# Mutating a minibinder against an HNH endonuclease

Target, an HNH endonuclease: MTDALFEIPDSERVPAAPAEQLTRGQRRQRLVDARIAASTHPLGYLPLHPQAAHGRDGDGLRCGSCRWRVTIRHHDRTYPKCHYPDHLGRHPRDTACESSDVRAWWPACHDHEEDPT

Starting minibinder: NEKLEKIKRLLEEEFRSVYRNALREYREGGESKKALKFELFETLINLINQKGLMSPELKEKIREIFDEIDVTSPDFVERVKEELEKYLQ

Folding the sequences together gives this model.
């Protein structure tokens, strides 16, 4: 019985997909970086401000200086959200999920307004 | 000193909550120390501003504190509180 085992070892050693090796935080970082590279805001399809920063090190406007970025307490935790209002005064960019958290270093979106202080 | 007490309270409550989460992300997710510092600085400014207690002079003092004290120091929040206490008294 001389089955060719050369192919069996190769087929049995299928490497894990790169995404399966990443933590949840690392996957979010890659999504954020991909959106910035595509000239869109990390929250998704928002256009960037014309003077938005170019990544972590570039000059320009960032969400940290935006008047609409607020810090919300929920139970024992505190979360940074964008509270840019819709026409009814609601805050649709705050979905209460972690995916709607807004990091201070992120490039500003087109709705950026300077913090009045 | 009512302003100082309000700032001390937000440091121990809302800000410490953000600090713990941000520090964890720095350690686990490989977030840069520069991004960590941005997040913590802007969050503290935001919290004080939401209480109506911010001024340009206070903002610059906080920037100085963040430049002098390593945000990854185990006593960071305590040292920020001490420096603001000295300034606001």
């Amino acid at each position: 019985m001389t089955d060719a085992l050369f192919e069996i070892p190769d087929s049995e050693r299928v490497p894990a997909a790169p995404a399966e090796q990443l933590t949840r935080g690392q996957r979010r970082q890659r999504l954020v970086d991909a959106r910035i590279a595509a000239s869109t805001h990390p929250l998704g399809y928002l256009p960037l401000h014309p003077q938005a920063a170019h990544g972590r090190d570039g000059d320009g406007l960032r969400c940290g200086s935006c008047r609409w970025r607020v810090t919300i307490r929920h139970h024992d935790r505190t979360y940074p959200k964008c509270h840019y209002p819709d026409h009814l005064g609601r805050h649709p960019r705050d979905t209460a999920c972690e995916s709607s958290d807004v990091r201070a270093w992120w490039p500003a979106c087109h709705d950026h307004e300077e913090d009045p202080t | 000193n009512e302003k100082l007490e309000k700032i001390k309270r937000l440091l121990e409550e809302e800000f410490r909550s953000v600090y713990r989460n941000a520090l964890r992300e720095y350690r686990e997710g490989g977030e840069s120390k520069k991004a960590l510092k941005f997040e913590l600085f802007e969050t503290l400014i935001n919290l004080i501003n939401q209480k109506g207690l911010m001024s340009p002079e206070l903002k610059e003092k906080i920037r100085e504190i963040f430049d002098e004290i390593d945000v990854t120091s185990p006593d960071f929040v305590e040292r920020v509180k001490e420096e603001l206490e000295k300034y606001l008294q």

All structures here are computed rather than measured, so every effect on binding is a prediction too.

## Helices 1 and 2 and the loop between them

Two mutations are made to the starting binder: S17Y and T43Y. The predicted outcome is a large decline in binding. In helix 1, S17 hydrogen-bonds to the backbone of target D76 and T78, while T43 in helix 2 only grazes target R69 and T71. With both tyrosines, the binder cannot be placed reliably. The rings may be too bulky, but neither can be blamed alone. The starting design remains the current lead.

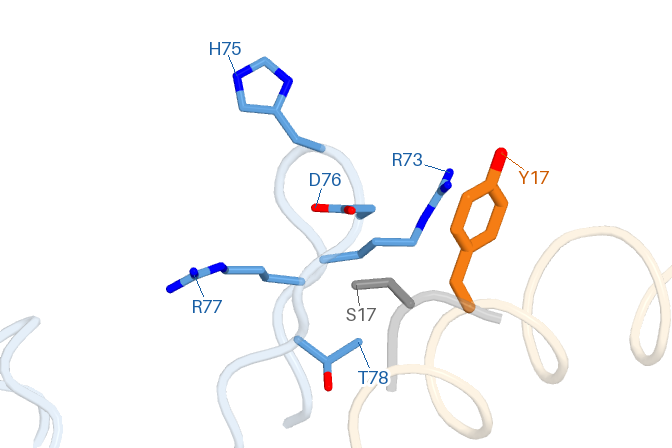
S17Y near target R73, D76 and T78, with the old side chain in gray, the new one in orange and target residues in blue. Throughout, dashed lines are the polar contacts of just the one model drawn; the text counts only contacts that most of the models share.

A quick pass on A35E, in helix 2: it seems to help predicted binding greatly. A35 rests against target W105. The glutamate keeps that contact and reaches target R56, forming a salt bridge that plausibly drives the gain. Elsewhere, binder E31 gives up its own bridge to R56, and several helix 1 contacts rearrange. This variant becomes the current lead.

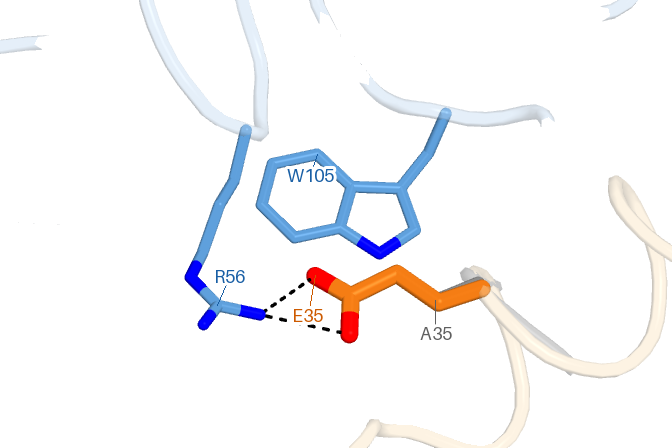
A35E beside target R56 and W105.

S17H with G30T leaves the design about as good a binder in the model. H17 keeps the hydrogen bond to the backbone of target D76, loses the one to T78 and adds one to R73, possibly an even trade. In the loop, T30 only brushes the target. Neither mutation is kept.

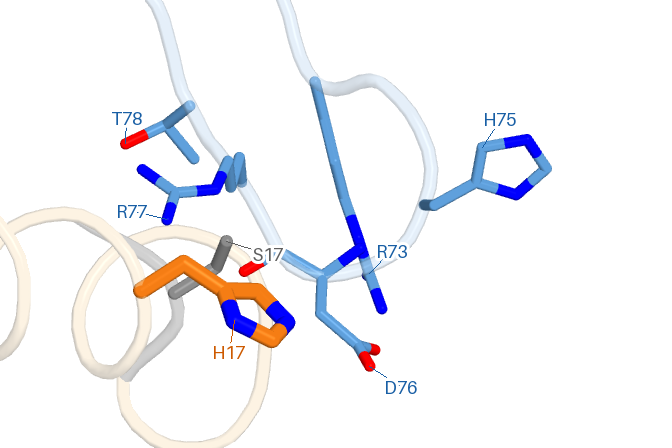
S17H among target R73, D76 and T78.

Versus the current lead, the E31I variant is predicted to be the weaker binder. From the loop, E31 now forms a salt bridge with target R103 and a hydrogen bond with target W105. Isoleucine lies against the tryptophan but can make neither polar interaction, which likely explains the loss. E31 stays.

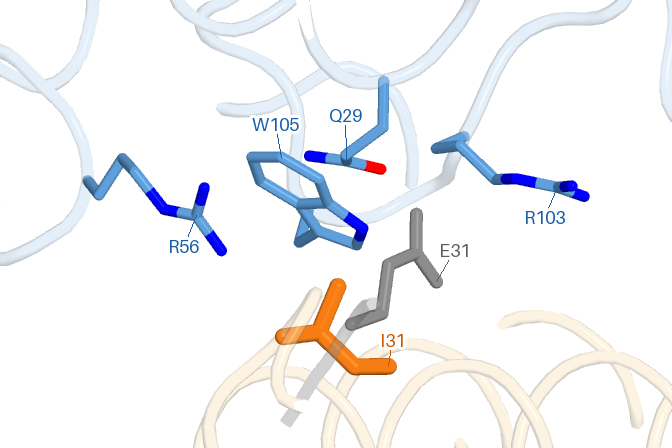
E31I near target R103 and W105.

After E28P and E35P, the modelled interface is much less stable. E28, in helix 1, had a salt bridge with target R24, and E35 engaged target R56 and W105. The variant has no dependable bound arrangement. Proline removes the charges and lacks the backbone NH that helices use for hydrogen bonding, so either effect could contribute. Both mutations are dropped.

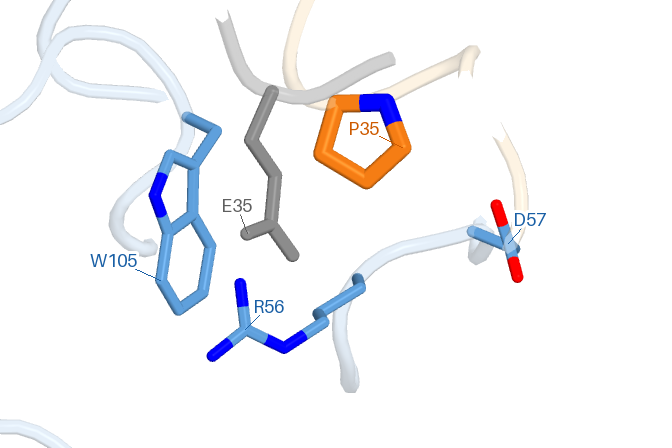
E35P near target R56, D57 and W105.

The binder next receives R24D and T43E, and the computed outcome is a steep decline. In helix 1, D24 turns a like-charge encounter with target R77 into a salt bridge. E43 replaces threonine's hydrogen bond to target R69 with a salt bridge and also bonds to target T71. These contacts look favorable and do not explain the result. The current lead stands.

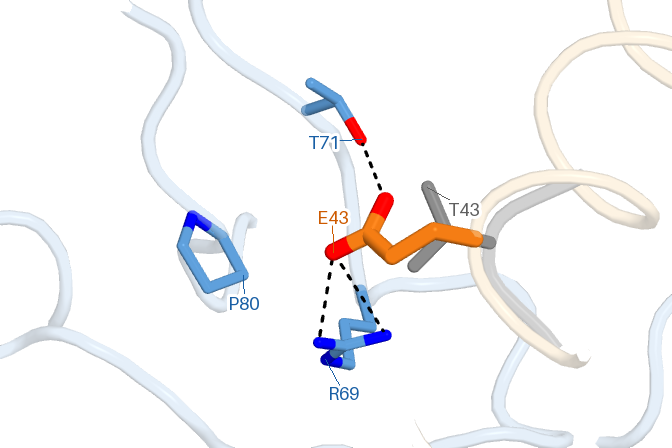
T43E beside target R69, T71 and P80.

A quick look at E39W with P56L: the pair seems to hurt predicted binding badly. In helix 2, E39 bridges target R69 and R103 and hydrogen-bonds to the backbone of target A104. Binder P56, in helix 3, hardly reaches target T117. The variant finds no convincing placement. Replacing such a well-connected carboxylate with a large ring is the likelier cause, though it is not isolated. Neither mutation is retained.

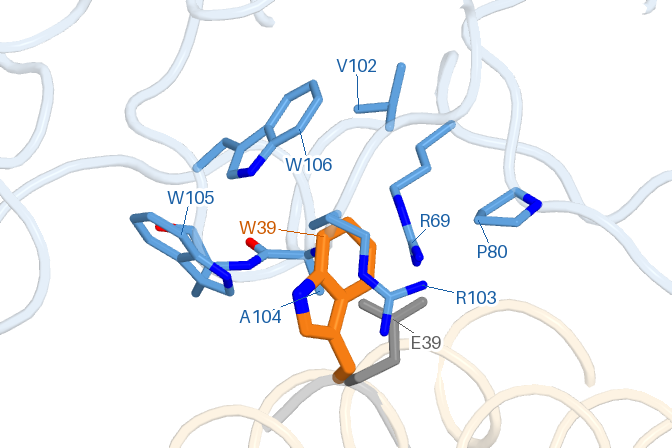
E39W, with the variant laid onto the earlier design's pose, among target R69, R103, A104 and W105.

F38M with N49R, both in helix 2, leaves the design a stronger predicted binder. M38 sits against target R62, A104 and W105, as the phenylalanine did. N49 simply touched target D115, whereas R49 forms a salt bridge with it and extends to target P116. The new charge pair is an appealing explanation, but the flexible methionine may also fit better. Both mutations enter the current lead.

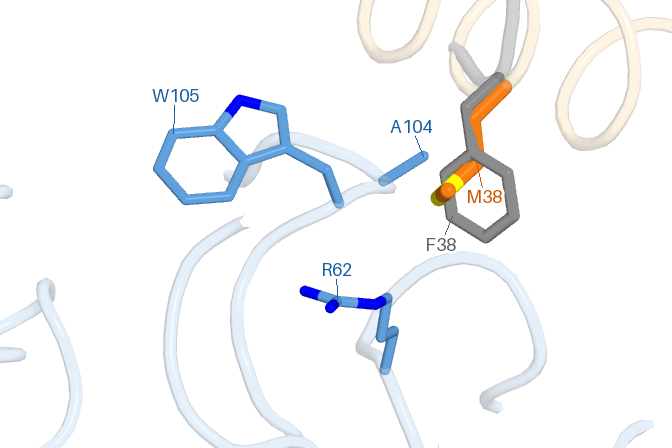
F38M against target R62, A104 and W105.

## The loops near target Q29 and T117

Versus the current lead, the G29A variant is expected to bind about equally well. The glycine has no consistent partner, while alanine's methyl group meets target Q29. Neighboring binder G30 loses a backbone hydrogen bond to target R56, perhaps offsetting the added contact. G29 stays.

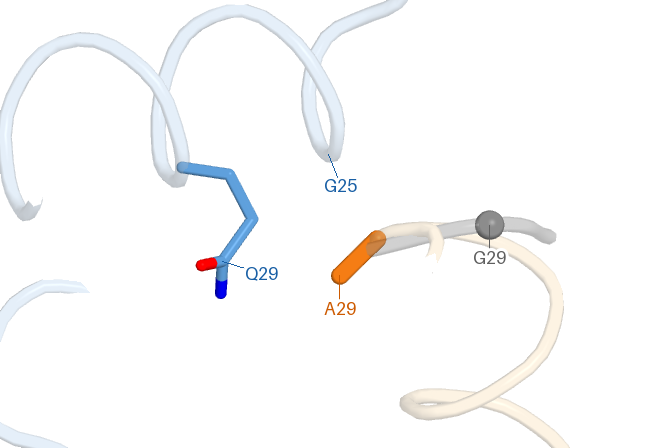
G29A near target G25 and Q29, with the old binder laid onto the new pose.

The modelled interface after M54I is about as stable as before. M54 skims target T117, and isoleucine settles more firmly against it. A little extra packing here apparently counts for little, and the mutation is not carried forward.

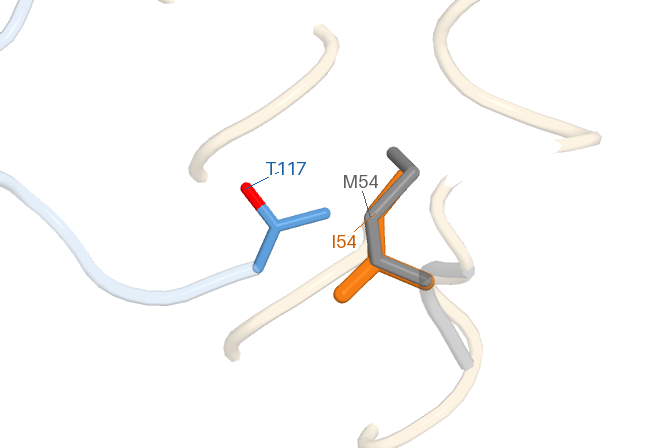
M54I beside target T117.

## The helix faces opposite the target's arginines

One mutation is made: E35Y. The predicted outcome is a large drop in binding. Tyrosine lies against target R56 and W105 and hydrogen-bonds to the R56 backbone, but the salt bridge is gone. Binder E31 also loses its bridge to target R103. Together with A35E, this suggests that negative charge matters more than bulk at position 35. E35 stays.

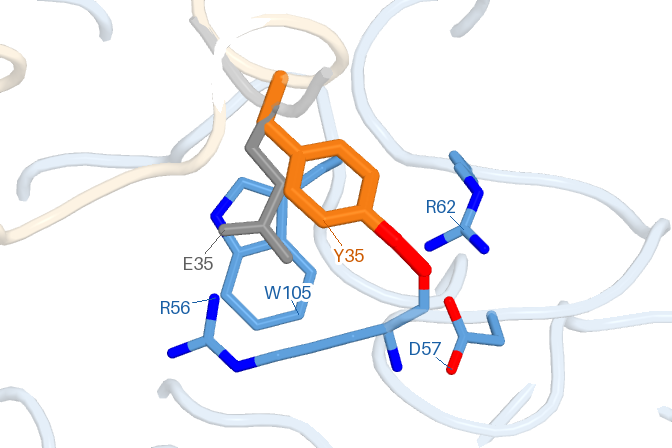
E35Y among target R56, D57, R62 and W105.

A quick pass on A22Y with E39Q: the pair seems to hurt modelled binding. Position 22, in helix 1, makes only glancing contact before and after. Q39 keeps the hydrogen bond to the backbone of target A104 but loses the salt bridges to target R69 and R103. Glutamine is nearly glutamate's shape, so the missing charge is the likely cause, although Y22 may contribute. Both are discarded.

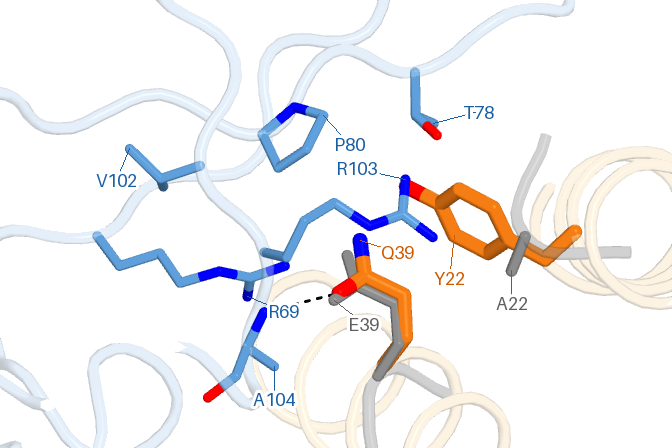
E39Q and A22Y near target R69, T78, R103 and A104.

S17E with E35D leaves the design a weaker binder by prediction. S17 hydrogen-bonds to target T78 and nestles against it, whereas E17 only grazes target D76 and R77. D35 still bridges target R56 and touches W105. The lost contacts point toward position 17, but the shorter reach of aspartate cannot be excluded. The current lead is unchanged.

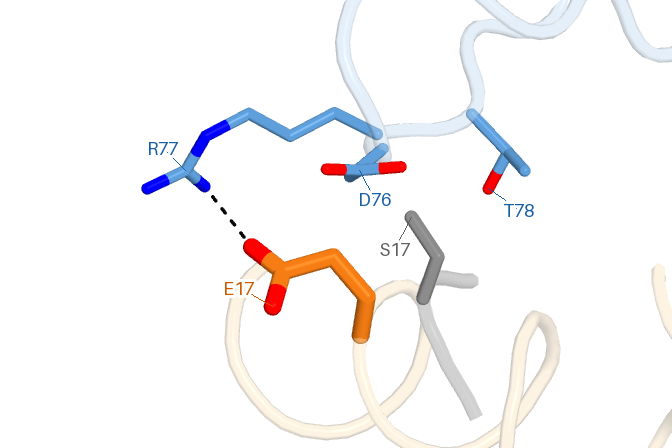
S17E beside target D76, R77 and T78.

Versus the current lead, the variant with E13D and E39D is computed to be the weaker binder. In helix 1, D13 preserves the salt bridge to target R73. D39 still bonds to the backbone of target A104 but no longer bridges target R69 or R103. This suggests that position 39 needs glutamate's length as well as its charge, though the mutation is not tested alone. Both glutamates stay.

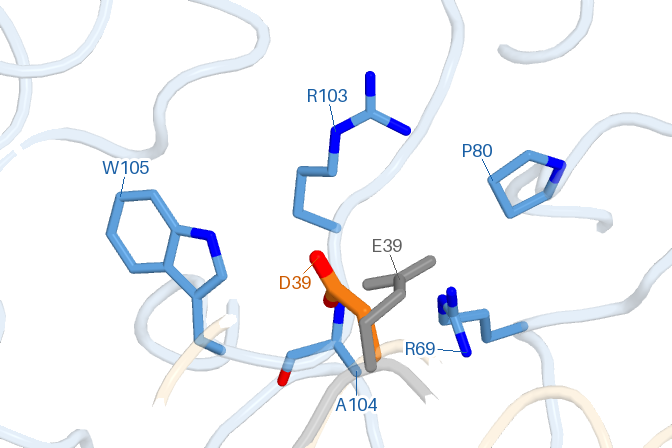
E39D among target R69, R103 and A104.

After E25Y and T43S, the interface is predicted to be more stable. In helix 1, E25 sat close to the like-charged target E98. Tyrosine hydrogen-bonds to that residue instead and leans on target R103, while binder R24 gains a salt bridge to E98. S43 gives up threonine's hydrogen bond to target R69. Relief of charge repulsion is a plausible reason for the gain, and both mutations join the current lead.

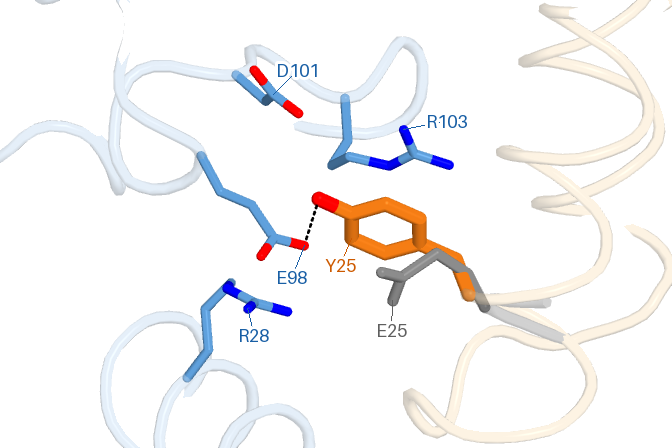
E25Y among target R28, E98, D101 and R103.

## Polar contacts at target W105, R73 and R69

The binder receives E31M, and the expected outcome is a decline in binding. Methionine stays in contact with target W105 but loses the hydrogen bond to it and the salt bridge to target R103. As with isoleucine, hydrophobic contact does not appear to replace the carboxylate's interactions. E31 is retained.

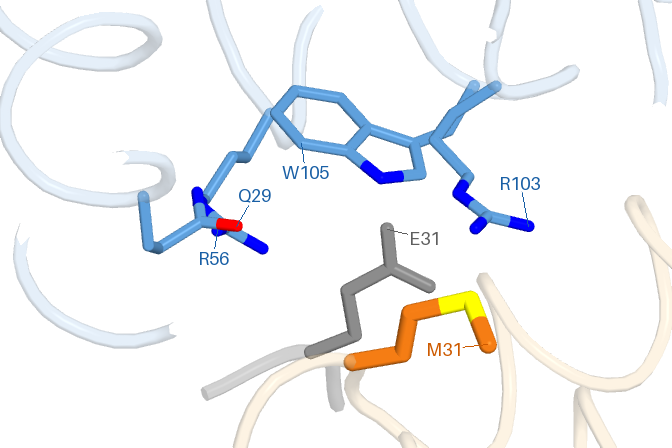
E31M near target R103 and W105.

A quick look at E14D, in helix 1: it seems neutral for predicted binding. The shorter acid keeps the salt bridge to target R73 and loses contact with target T78, which suggests that this bit of packing is dispensable. The current lead keeps E14.

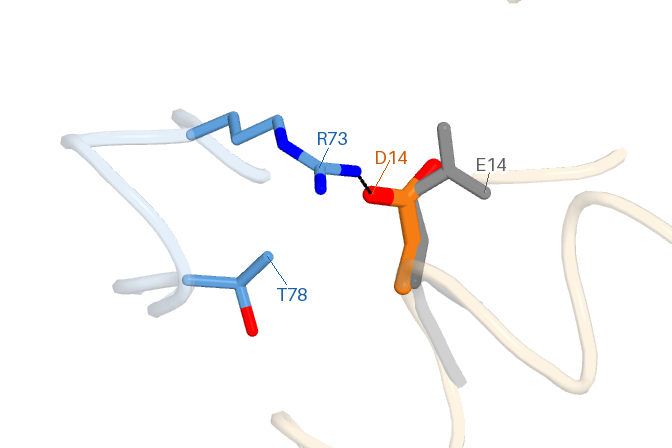
E14D beside target R73 and T78.

S43T leaves the design about equally good in modelled binding. Serine only brushes target R69 and T71, and threonine restores the hydrogen bond to R69 without evident benefit. This reversal separates the earlier pair and points to E25Y as the source of that gain. S43 stays.

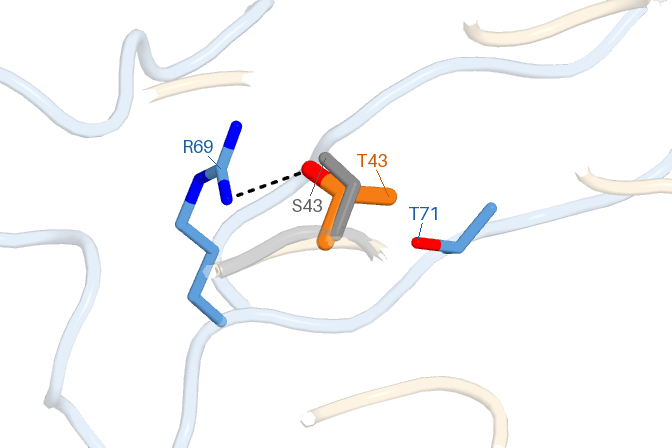
S43T beside target R69 and T71.

## The whole interface

The best design overall carries E25Y, A35E, F38M, T43S and N49R. It is predicted to bind far better than the starting design, and its interface is modelled with confidence.

Final minibinder: NEKLEKIKRLLEEEFRSVYRNALRYYREGGESKKELKMELFESLINLIRQKGLMSPELKEKIREIFDEIDVTSPDFVERVKEELEKYLQ

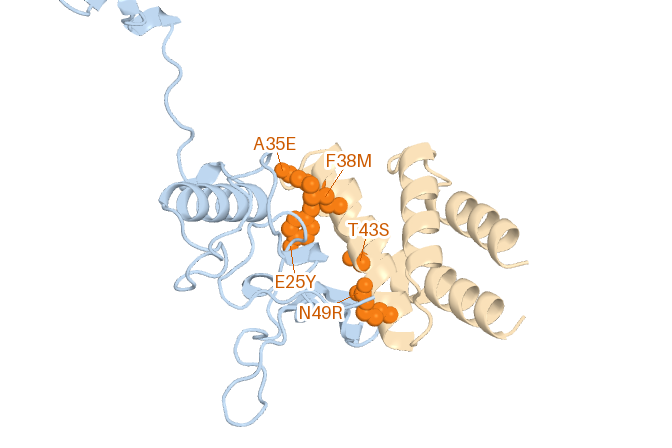
The final complex, with the target in pale blue, the binder in pale orange and the side chains that differ from the start as orange spheres.

The predictions favor glutamates at binder positions 31, 35 and 39, facing the target's basic patch of R56, R69 and R103 and the nearby W105. Uncharged replacements fare worse at 31 and 35. At 39, the paired mutations suggest that both charge and reach matter. Near the target's acidic residues, the models prefer tyrosine to glutamate at 25, opposite E98, and favor arginine at 49, opposite D115, though only tested together with methionine at 38.

In helix 1, acids at 13 and 14 pair with target R73, and serine or histidine at 17 hydrogen-bonds to the target backbone. In helix 2, N46 and Q50 bond to the backbone around target T71, while E42 and L47 add packing, but none of these four is tested by mutation. Position 43 accepts serine or threonine.

The predictions argue against prolines in the contact helices and against trading the central salt bridges for hydrophobic bulk. Variants with tyrosine or glutamate at 17 or 43 also fare poorly, always alongside a second mutation. Extra loop packing at 29 or 54 brings no clear predicted benefit, and even new salt bridges do not guarantee one.